# Mutating a nanobody against a Campylobacterota PIN domain protein

The target is a PIN domain-containing protein from Campylobacterota, possibly just one domain of it: MVIDTDTMSYYLRGVESVKEHFIKHQNELASTTINYAEIIYGLTKRDNKKYLPKVEMIFENIKIYDFDKKSATVFATLKVEMQTKGIIVADMDLMIASIAIANGEKIISNNIKHFSKIEKLDVESWVRNV

The starting binder is a 119-residue nanobody: QVQLVESGGGLVQAGGTLKLSCAASGSISSFSSLAWYRQAPGKQRELVASILRNGDTYYADSVKGRFTISKDNAENTLYLRMNSLKPEDTAVYYCKAFWRRGDYKATYWGQGTQVTVSS

Structure prediction before any mutation:
């Protein structure tokens, strides 16, 4: 399962429901170099170096997918499909989705509204509203 | 390549305490996760508790507040302290180690130790 940037951020902040799922499923976790870029950008922009060691530890211990030729082919197809339907999805979200689809992974994200527009993508949220 | 050996199981009265140990034949500090699983007769093996490389812990709802997972990197040993034991905790308890770096992964299981909780 691919952990989206928002879910990774909830884990880093210690949101209990996300933390429990993250630890329970540790052996099945993945992320992407796109998600890594978004997290590092956010830390760099805020000058928030205190999270950097924790981010590096997490990414070292999970599967990291690159945006490779297989994913890029999926991305091109998805982008044309979204454009034909008049659906707007940010390119970085489409790249993450394409990586997940190309590798047979579901996405863990709280951004369900955006990812649910992509038919081939299985999306789940770990954020619980009690 | 890594061997895991559980110990500390046995027969205990309900309400009692046991401490399980899992000795590794090599370093445990680099494992991505370490965990305790259990399997009761006729049931599937279930996750009881896990501890990540960074020290973060997870507990199944059925054991939360009663069990404590810990590790000692210097002794290469994983522990499970079980307090307030119930007959429902009767099972074979297994140690699991998981290692991942990039595309490479490995999973190791111990042989198990029996825990029996009498009423």
């Amino acid at each position: 399962m691919v952990i989206d940037t928002d879910t990774m951020s909830y884990y880093l902040r210690g949101v209990e429901s996300v933390k429990e799922h993250f630890i329970k499923h540790q052996n099945e976790l993945a992320s992407t170099t796109i998600n890594y870029a978004e997290i590092i950008y956010g830390l760099t922009k805020r000058d928030n170096k205190k999270y950097l060691p924790k981010v590096e530890m997490i990414f070292e211990n999970i599967k990291i997918y690159d945006f490779d030729k297989k994913s890029a082919t999926v991305f091109a197809t998805l982008k044309v499909e979204m454009q034909t339907k008049g659906i707007i999805v940010a390119d970085m979200d489409l790249m993450i989705a394409s990586i997940a689809i190309a590798n047979g992974e579901k996405i863990i994200s709280n951004n369900i509204k955006h990812f649910s527009k992509i038919e081939k993508l299985d999306v789940e949220s770990w954020v619980r509203n009690v | 390549q890594v061997q895991l050996v559980e110990s500390g199981g046995g027969l205990v009265q309900a309400g009692g305490t046991l401490k399980l140990s899992c000795a590794a034949s090599g370093s445990i500090s680099s494992f991505s996760s370490l965990a305790w699983y259990r399997q009761a007769p006729g049931k599937q093996r279930e996750l009881v508790a896990s501890i990540l490389r960074n020290g973060d812990t997870y507990y199944a709802d059925s054991v939360k507040g009663r069990f404590t997972i810990s590790k000692d990197n210097a002794e290469n040993t994983l522990y499970l302290r079980m307090n307030s034991l119930k007959p429902e905790d009767t099972a074979v308890y297994y140690c699991k180690a998981f290692w991942r770096r990039g595309d490479y992964k490995a999973t190791y299981w111990g042989q198990g130790t029996q825990v029996t909780v009498s009423s």

The site is mostly helical. One side offers the target's Tyr11 and a stretch from Glu16 to Glu28, while the other runs from Pro53 to Asn61 and continues into Ile62 in a loop and Lys63 in a strand. Charged side chains surround greasy ones such as the target's Phe22, Ile23 and Met57, and the nanobody meets them with all three CDR loops and some framework.

Every structure and binding effect here is a prediction from modelled interfaces, with nothing measured. Residues are numbered sequentially along each chain, without an antibody numbering scheme. All mutations are in the binder, and each variant is built on and compared with the current lead, initially the starting design.

## Arg53Ile

What happens when CDR2's Arg53, which lies against target Met57 and forms a salt bridge with target Glu60, becomes isoleucine? The mutation is predicted to be harmful and is not kept. Isoleucine touches target Met57 and Asn61 but cannot pair with Glu60, and binder Arg101 loses that glutamate too. The nonpolar contact probably fails to repay the lost charge pairing.

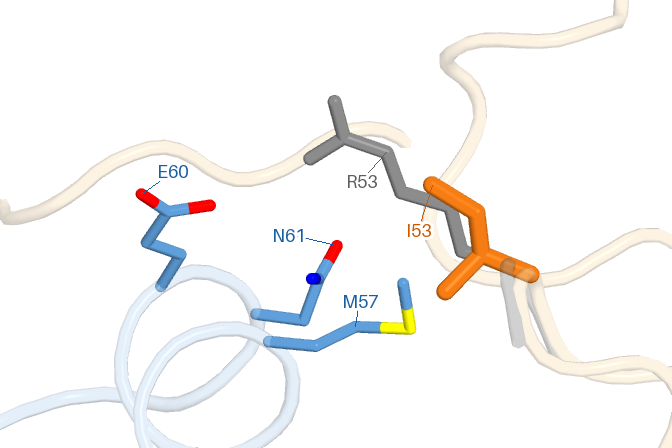
Arg53Ile beside target Met57, Glu60 and Asn61, with the old side chain gray, the new one orange and target residues blue. Throughout, dashed lines are the polar contacts of just the one model drawn; some don't hold up in repeat predictions, and the text doesn't count them.

## Asp56Glu

Asp56, in CDR2, hydrogen-bonds to target Tyr11, pairs with target Lys19 and rests against target Ile23. How does the slightly longer glutamate fare? It is expected to reduce affinity sharply, and no reliable binding pose emerges. Since the charge is unchanged, the likely problem is where the extra carbon puts the carboxylate.

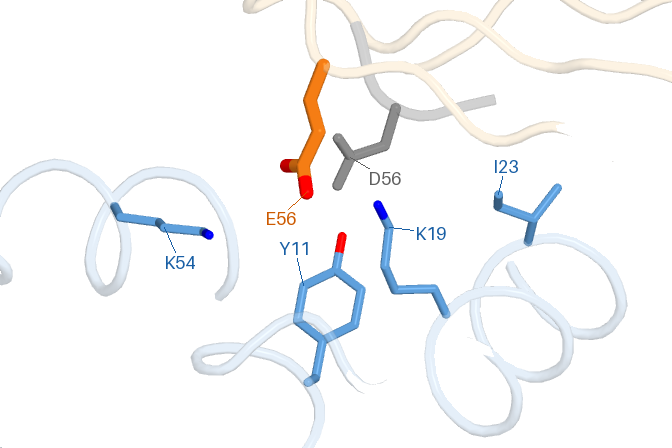
Asp56Glu with target Tyr11, Lys19, Ile23 and Lys54.

## Leu52Val and Asp56Gly

CDR2's Leu52 sits against target Ile23 and Gln26, while Asp56 engages target Tyr11 and Lys19. What if they shrink to valine and glycine? Together they are predicted to be very harmful, leaving the binder's placement uncertain. Valine has less reach and glycine has no carboxylate, so either could be responsible.

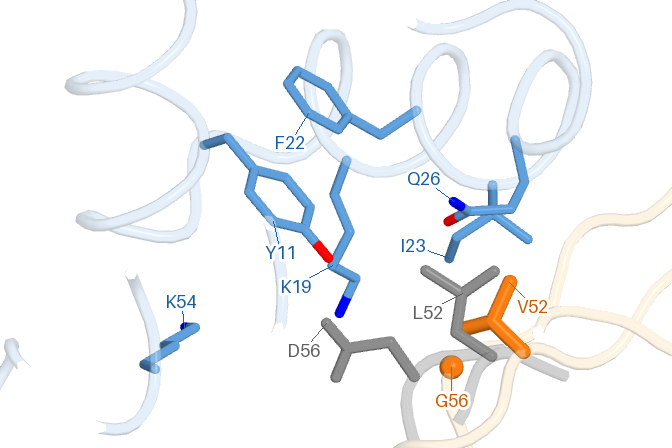
Leu52Val and Asp56Gly near target Tyr11, Lys19, Phe22, Ile23, Gln26 and Lys54.

## Asn54Gln

Asn54 in CDR2 only grazes target Tyr11 and Met57. What does lengthening it to glutamine do? This is expected to enhance affinity, and the variant becomes the current lead.

Gln54 hydrogen-bonds to target Tyr11 and settles against Met57, apparently because the extra carbon brings the amide within range. Nearby, binder Leu52 picks up target Phe22, and binder Asp56 switches its salt bridge from target Lys19 to target Lys54.

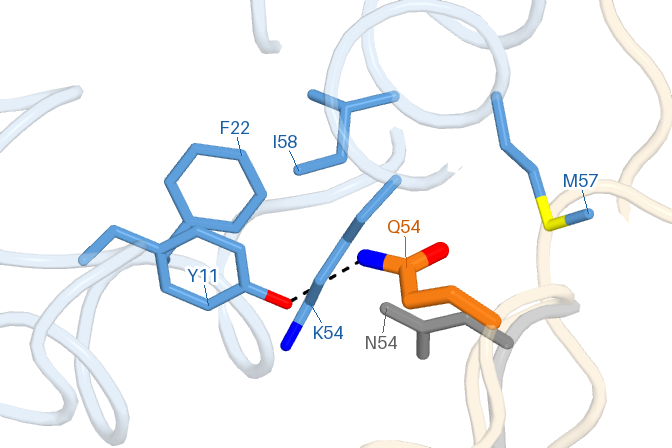
Asn54Gln among target Tyr11, Phe22, Lys54, Met57 and Ile58.

## Ser32Pro

How does proline do in place of CDR1's Ser32, which touches and hydrogen-bonds to target Asn61? The prediction is that it is harmful. Proline still touches Asn61, but the hydrogen bond goes, as does the one from binder Ser33 to target Asn27. Its rigid ring may bend the loop unfavorably while adding little contact.

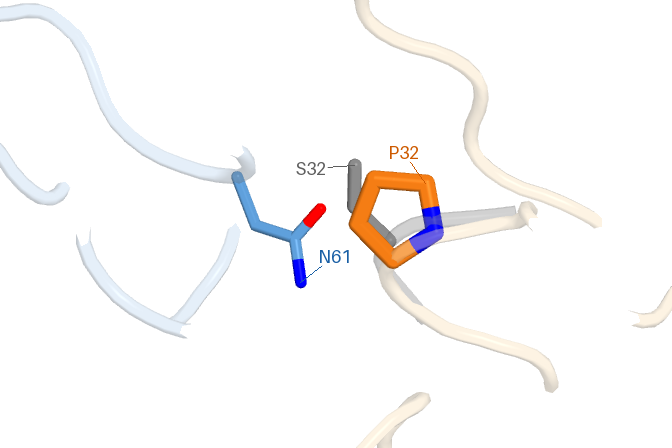
Ser32Pro next to target Asn61.

## Asp56Phe

In the current lead, Asp56 bonds with target Tyr11 and Lys54 and leans on target Lys19 and Ile23. Can phenylalanine take over? A steep drop in affinity is expected, with no dependable pose. A phenyl ring can make neither the salt bridge nor the hydrogen bond, and it may be too bulky.

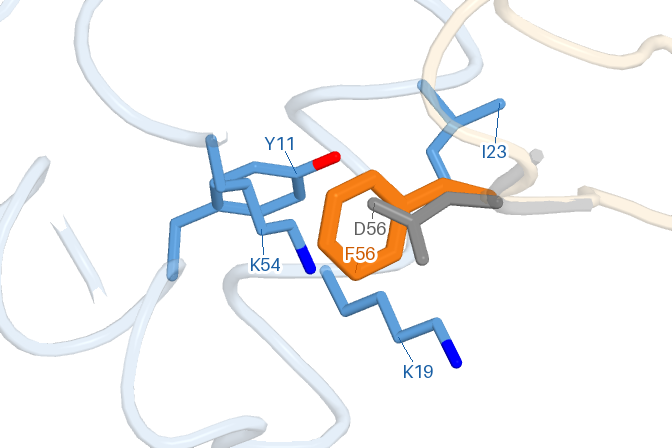
Asp56Phe laid onto the earlier design's pose, with target Tyr11, Lys19, Ile23 and Lys54.

## Arg100Tyr

CDR3's Arg100 lies along target Asn61, Ile62 and Lys63. Would tyrosine suit that surface? The swap is predicted to be harmful. Tyrosine touches the same residues, but binder Arg101 loses its hydrogen bond to target Asn61, and binder Asp56 slips off target Lys19. The stiffer ring may shift how the binder sits.

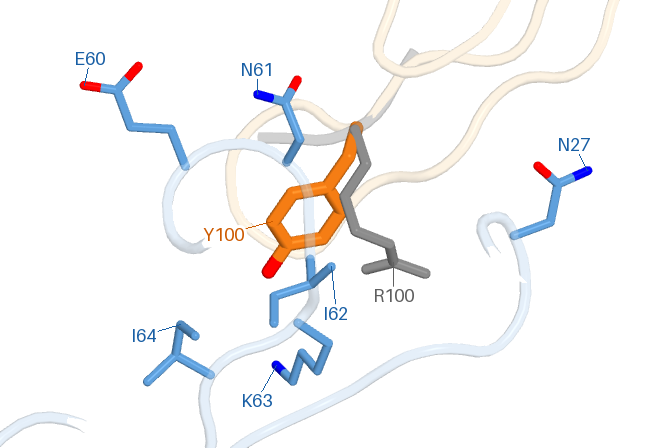
Arg100Tyr with target Asn27, Glu60, Asn61, Ile62, Lys63 and Ile64.

## Arg101Tyr

Next door, Arg101 forms a salt bridge with target Glu60 and a hydrogen bond with target Asn61. What does tyrosine do here? It is expected to reduce affinity, so the current lead stands. Tyr101 finds no lasting contact with the target, suggesting that this polar edge is better served by a flexible hydrogen-bonding side chain.

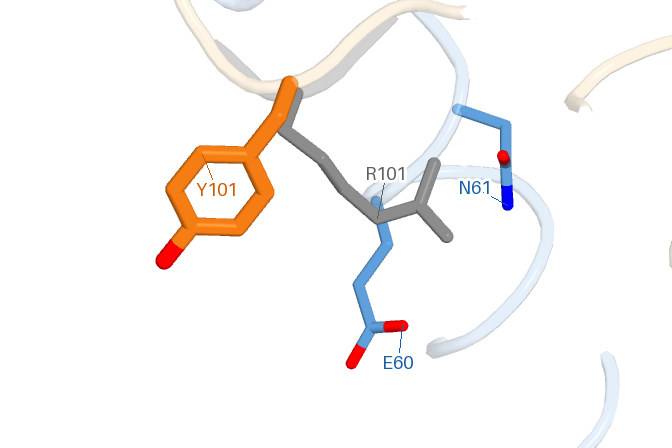
Arg101Tyr near target Glu60 and Asn61.

## Ser32Phe

Ser32 has target Asn61 as its only partner. What if it grows into phenylalanine? The mutation is predicted to be helpful and joins Gln54 in the current lead.

The ring reaches target Phe22, Gln26, Leu29, Asn61 and Ile62. Covering this partly hydrophobic patch probably outweighs the serine's lost hydrogen bond. Binder Ser33 also moves its hydrogen bond from target Asn27 to Gln26, and binder Arg53 gains one to target Asn61.

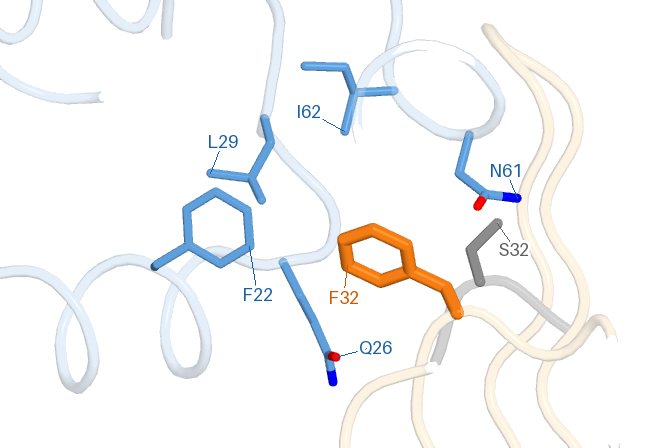
Ser32Phe among target Phe22, Gln26, Leu29, Asn61 and Ile62.

## Phe31Met

CDR1's Phe31 makes no consistent contact with the target. Does changing it to methionine matter? It is predicted to be very harmful. Methionine makes no consistent contact either, so the contacts do not explain the result. One possibility is that the ring supports the loop's shape.

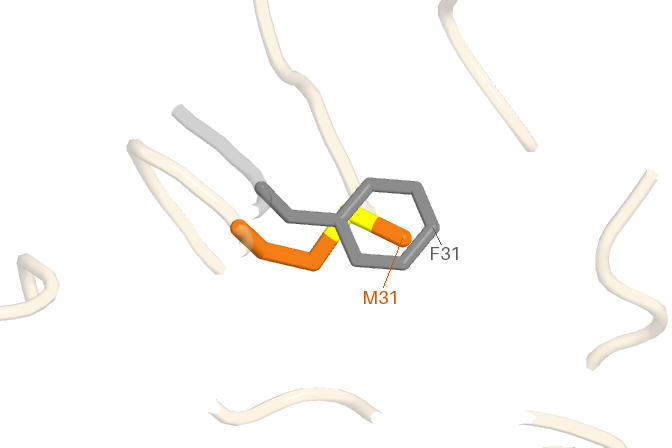
Phe31Met, with no target residue close enough to be drawn.

## Leu52Arg and Tyr58Phe

In CDR2, Leu52 now touches target Phe22 and Ile23, and Tyr58 touches target Glu20 and Ile23. How do arginine and phenylalanine compare? The pair is expected to reduce affinity greatly, and the complex cannot be placed with confidence. A charge pushed against hydrophobic residues is a plausible cause, though the missing tyrosine hydroxyl could also matter.

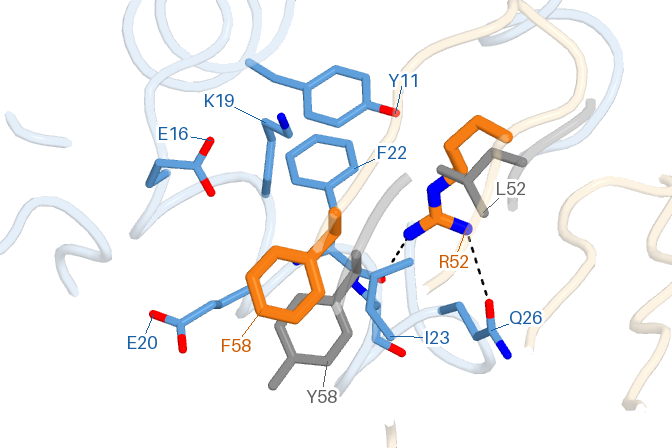
Leu52Arg and Tyr58Phe with target Tyr11, Glu16, Lys19, Glu20, Phe22, Ile23 and Gln26.

## Lys96Thr

Lys96, at the base of CDR3, just brushes target Gln26. What follows from shortening it to threonine? Affinity is expected to fall. Thr96 has no steady target partner, and although some packing is gained elsewhere, binder Arg53 loses its bonds to target Glu60 and Asn61. The effect seems indirect, perhaps through the positioning of the loops.

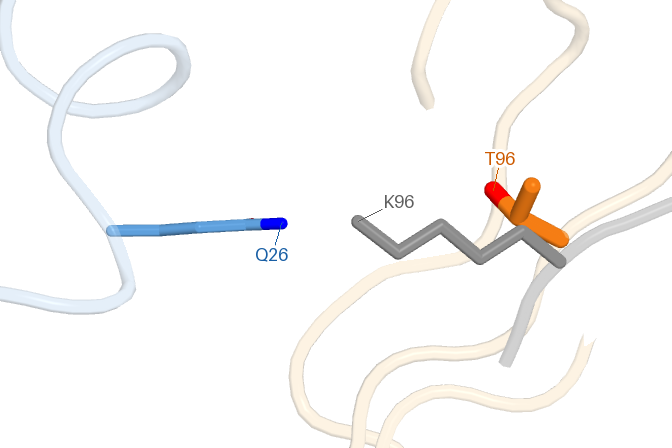
Lys96Thr near target Gln26.

## Arg100Leu and Lys105Arg

In the current lead, Arg100 hydrogen-bonds to the backbone of target Gln26, Asn27, Leu29 and Asn61, while CDR3's Lys105 bonds to the backbone of target Asn27. What if they become leucine and arginine, respectively? The combination is predicted to be strongly harmful.

Arg105 keeps its hydrogen bond, whereas Leu100 merely rests on target Asn61 and Ile62. Losing Arg100's backbone network is the likelier cause, although this variant cannot separate the two mutations.

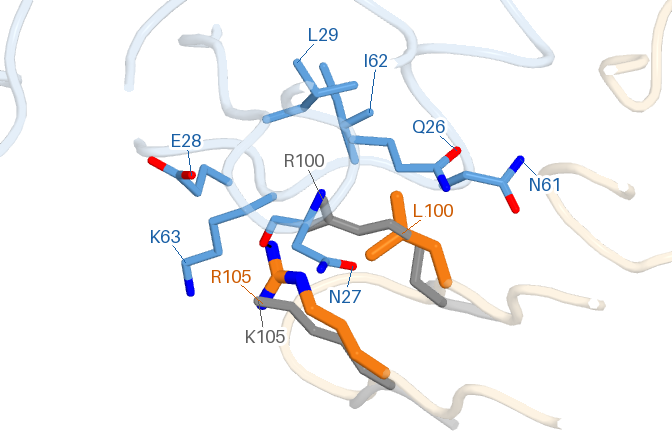
Arg100Leu and Lys105Arg with target Gln26, Asn27, Glu28, Leu29, Asn61, Ile62 and Lys63.

## Ser50Trp and Arg101Gln

CDR2's Ser50 hardly reaches target Ile23, and Arg101 pairs with target Glu60. How does a variant with tryptophan at 50 and glutamine at 101 fare? It is expected to enhance affinity, and both mutations enter the current lead.

Trp50 covers target Phe22 and Ile23 and hydrogen-bonds to target Gln26. Gln101 trades the salt bridge for a hydrogen bond to the backbone of target Glu60. Meanwhile, binder Phe32, Leu52 and Arg53 all gain contact with target Met57. Filling space with tryptophan is an appealing explanation, but neither mutation is tested alone.

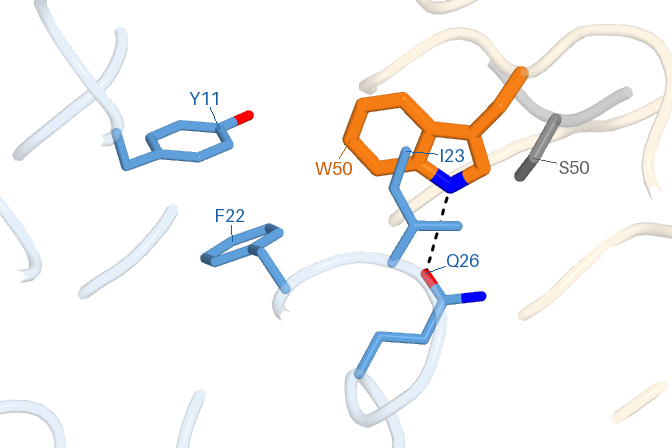
Ser50Trp with target Tyr11, Phe22, Ile23 and Gln26.

## Arg100Glu

Arg100 now bonds to the backbone of target Gln26, Leu29 and Asn61. What does reversing its charge with glutamate do? The change is predicted to be severely harmful, and no credible pose remains. Arginine donates hydrogen bonds, which suits backbone carbonyl oxygens, whereas a carboxylate would probably repel them.

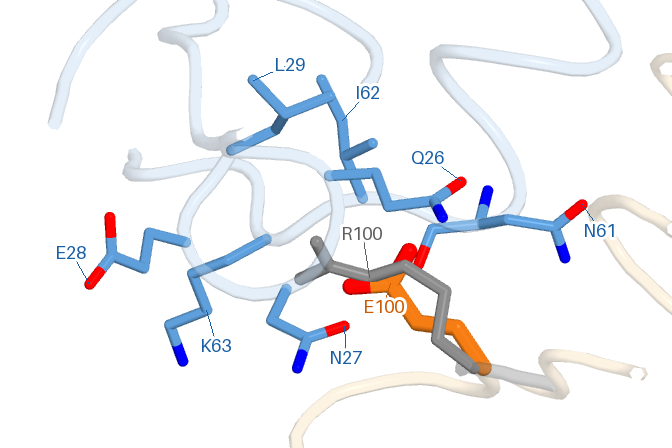
Arg100Glu laid onto the earlier design's pose, with target Gln26, Asn27, Glu28, Leu29, Asn61, Ile62 and Lys63.

## Asp56Tyr

Asp56 now pairs with both Lys19 and Lys54 of the target and hydrogen-bonds to its Tyr11. Could tyrosine, with its hydroxyl, serve here? Expected affinity falls sharply, and the pose is unresolved. A hydroxyl on a large neutral ring seems a poor substitute for a compact charge between lysines.

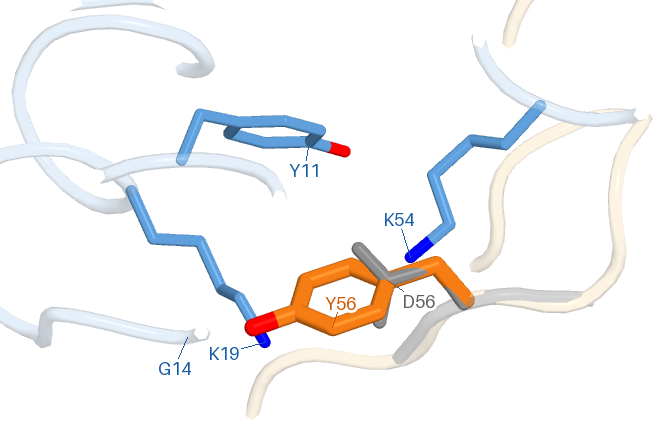
Asp56Tyr laid onto the earlier design's pose, with target Tyr11, Gly14, Lys19 and Lys54.

## Asp56Gln

What about glutamine in place of Asp56, facing the same target tyrosine and lysines? It too is predicted to be very harmful, with no trustworthy pose. The amide can hydrogen-bond, but it is neutral and as long as glutamate. Both charge and length probably matter here.

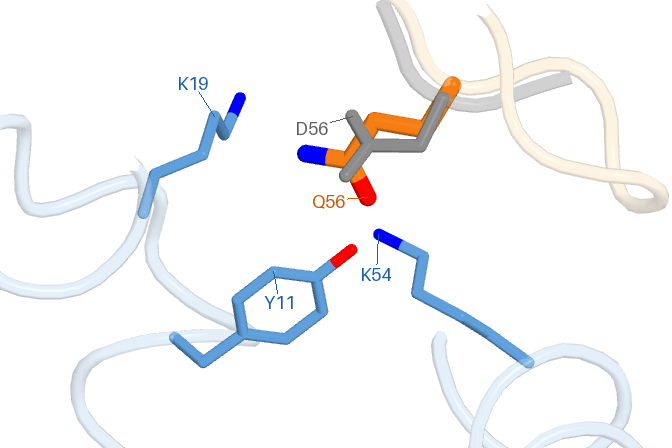
Asp56Gln laid onto the earlier design's pose, with target Tyr11, Lys19 and Lys54.

## Asp56Arg and Asp103Ile

Asp56 pairs with target Lys19 and Lys54, and CDR3's Asp103 with target Lys63. What happens when they become arginine and isoleucine? A large loss of affinity is expected, and the binder finds no convincing position. Arg56 would face like charges and Ile103 cannot form a salt bridge. The earlier variants make position 56 suspect, but the cost at 103 is unknown.

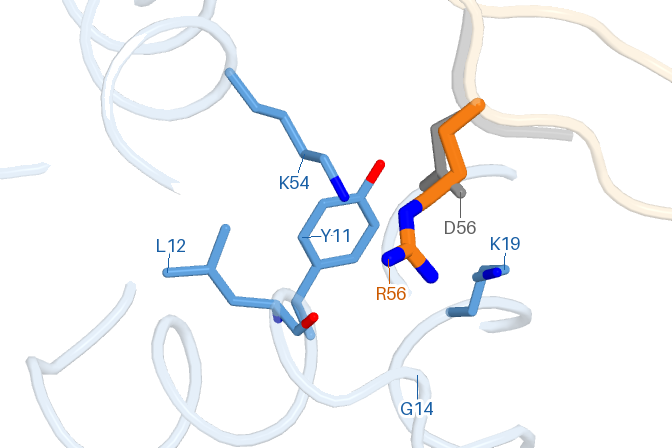
Asp56Arg laid onto the earlier design's pose, with target Tyr11, Leu12, Gly14, Lys19 and Lys54.

## The final design

The best design overall carries Ser32Phe, Ser50Trp, Asn54Gln and Arg101Gln: QVQLVESGGGLVQAGGTLKLSCAASGSISSFFSLAWYRQAPGKQRELVAWILRQGDTYYADSVKGRFTISKDNAENTLYLRMNSLKPEDTAVYYCKAFWRQGDYKATYWGQGTQVTVSS

Its modelled interface is confident, and it is expected to bind far better than the starting nanobody.

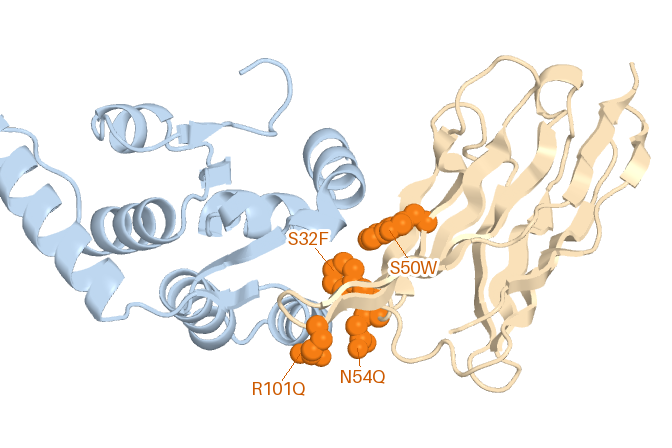
The whole final complex, with the target pale blue, the binder pale orange and side chains that differ from the start as orange spheres.

## What this target wants

The predictions favor hydrophobic cover in the middle of the site. Binder Phe32 lies against target Phe22, Met57 and Ile62, and Leu52 adds contact with Met57. Trp50 covers target Phe22 and Ile23, though its benefit is seen only together with Gln101.

Around that center, they favor well-placed polar groups. Binder position 56 wants aspartate, short and negative, beside target Tyr11, Lys19 and Lys54. Position 100 wants arginine to donate hydrogen bonds to the target backbone. Glutamine is preferred to asparagine at 54, likely for its reach, and arginine to isoleucine at 53. Position 101 can hold arginine or, alongside Trp50, glutamine.

The predictions argue against replacing binder Asp56, even with glutamate, or Arg100, and against proline at 32 or tyrosine at 101. They also favor keeping binder Phe31 and Lys96, which seem to matter despite little or no contact with the target.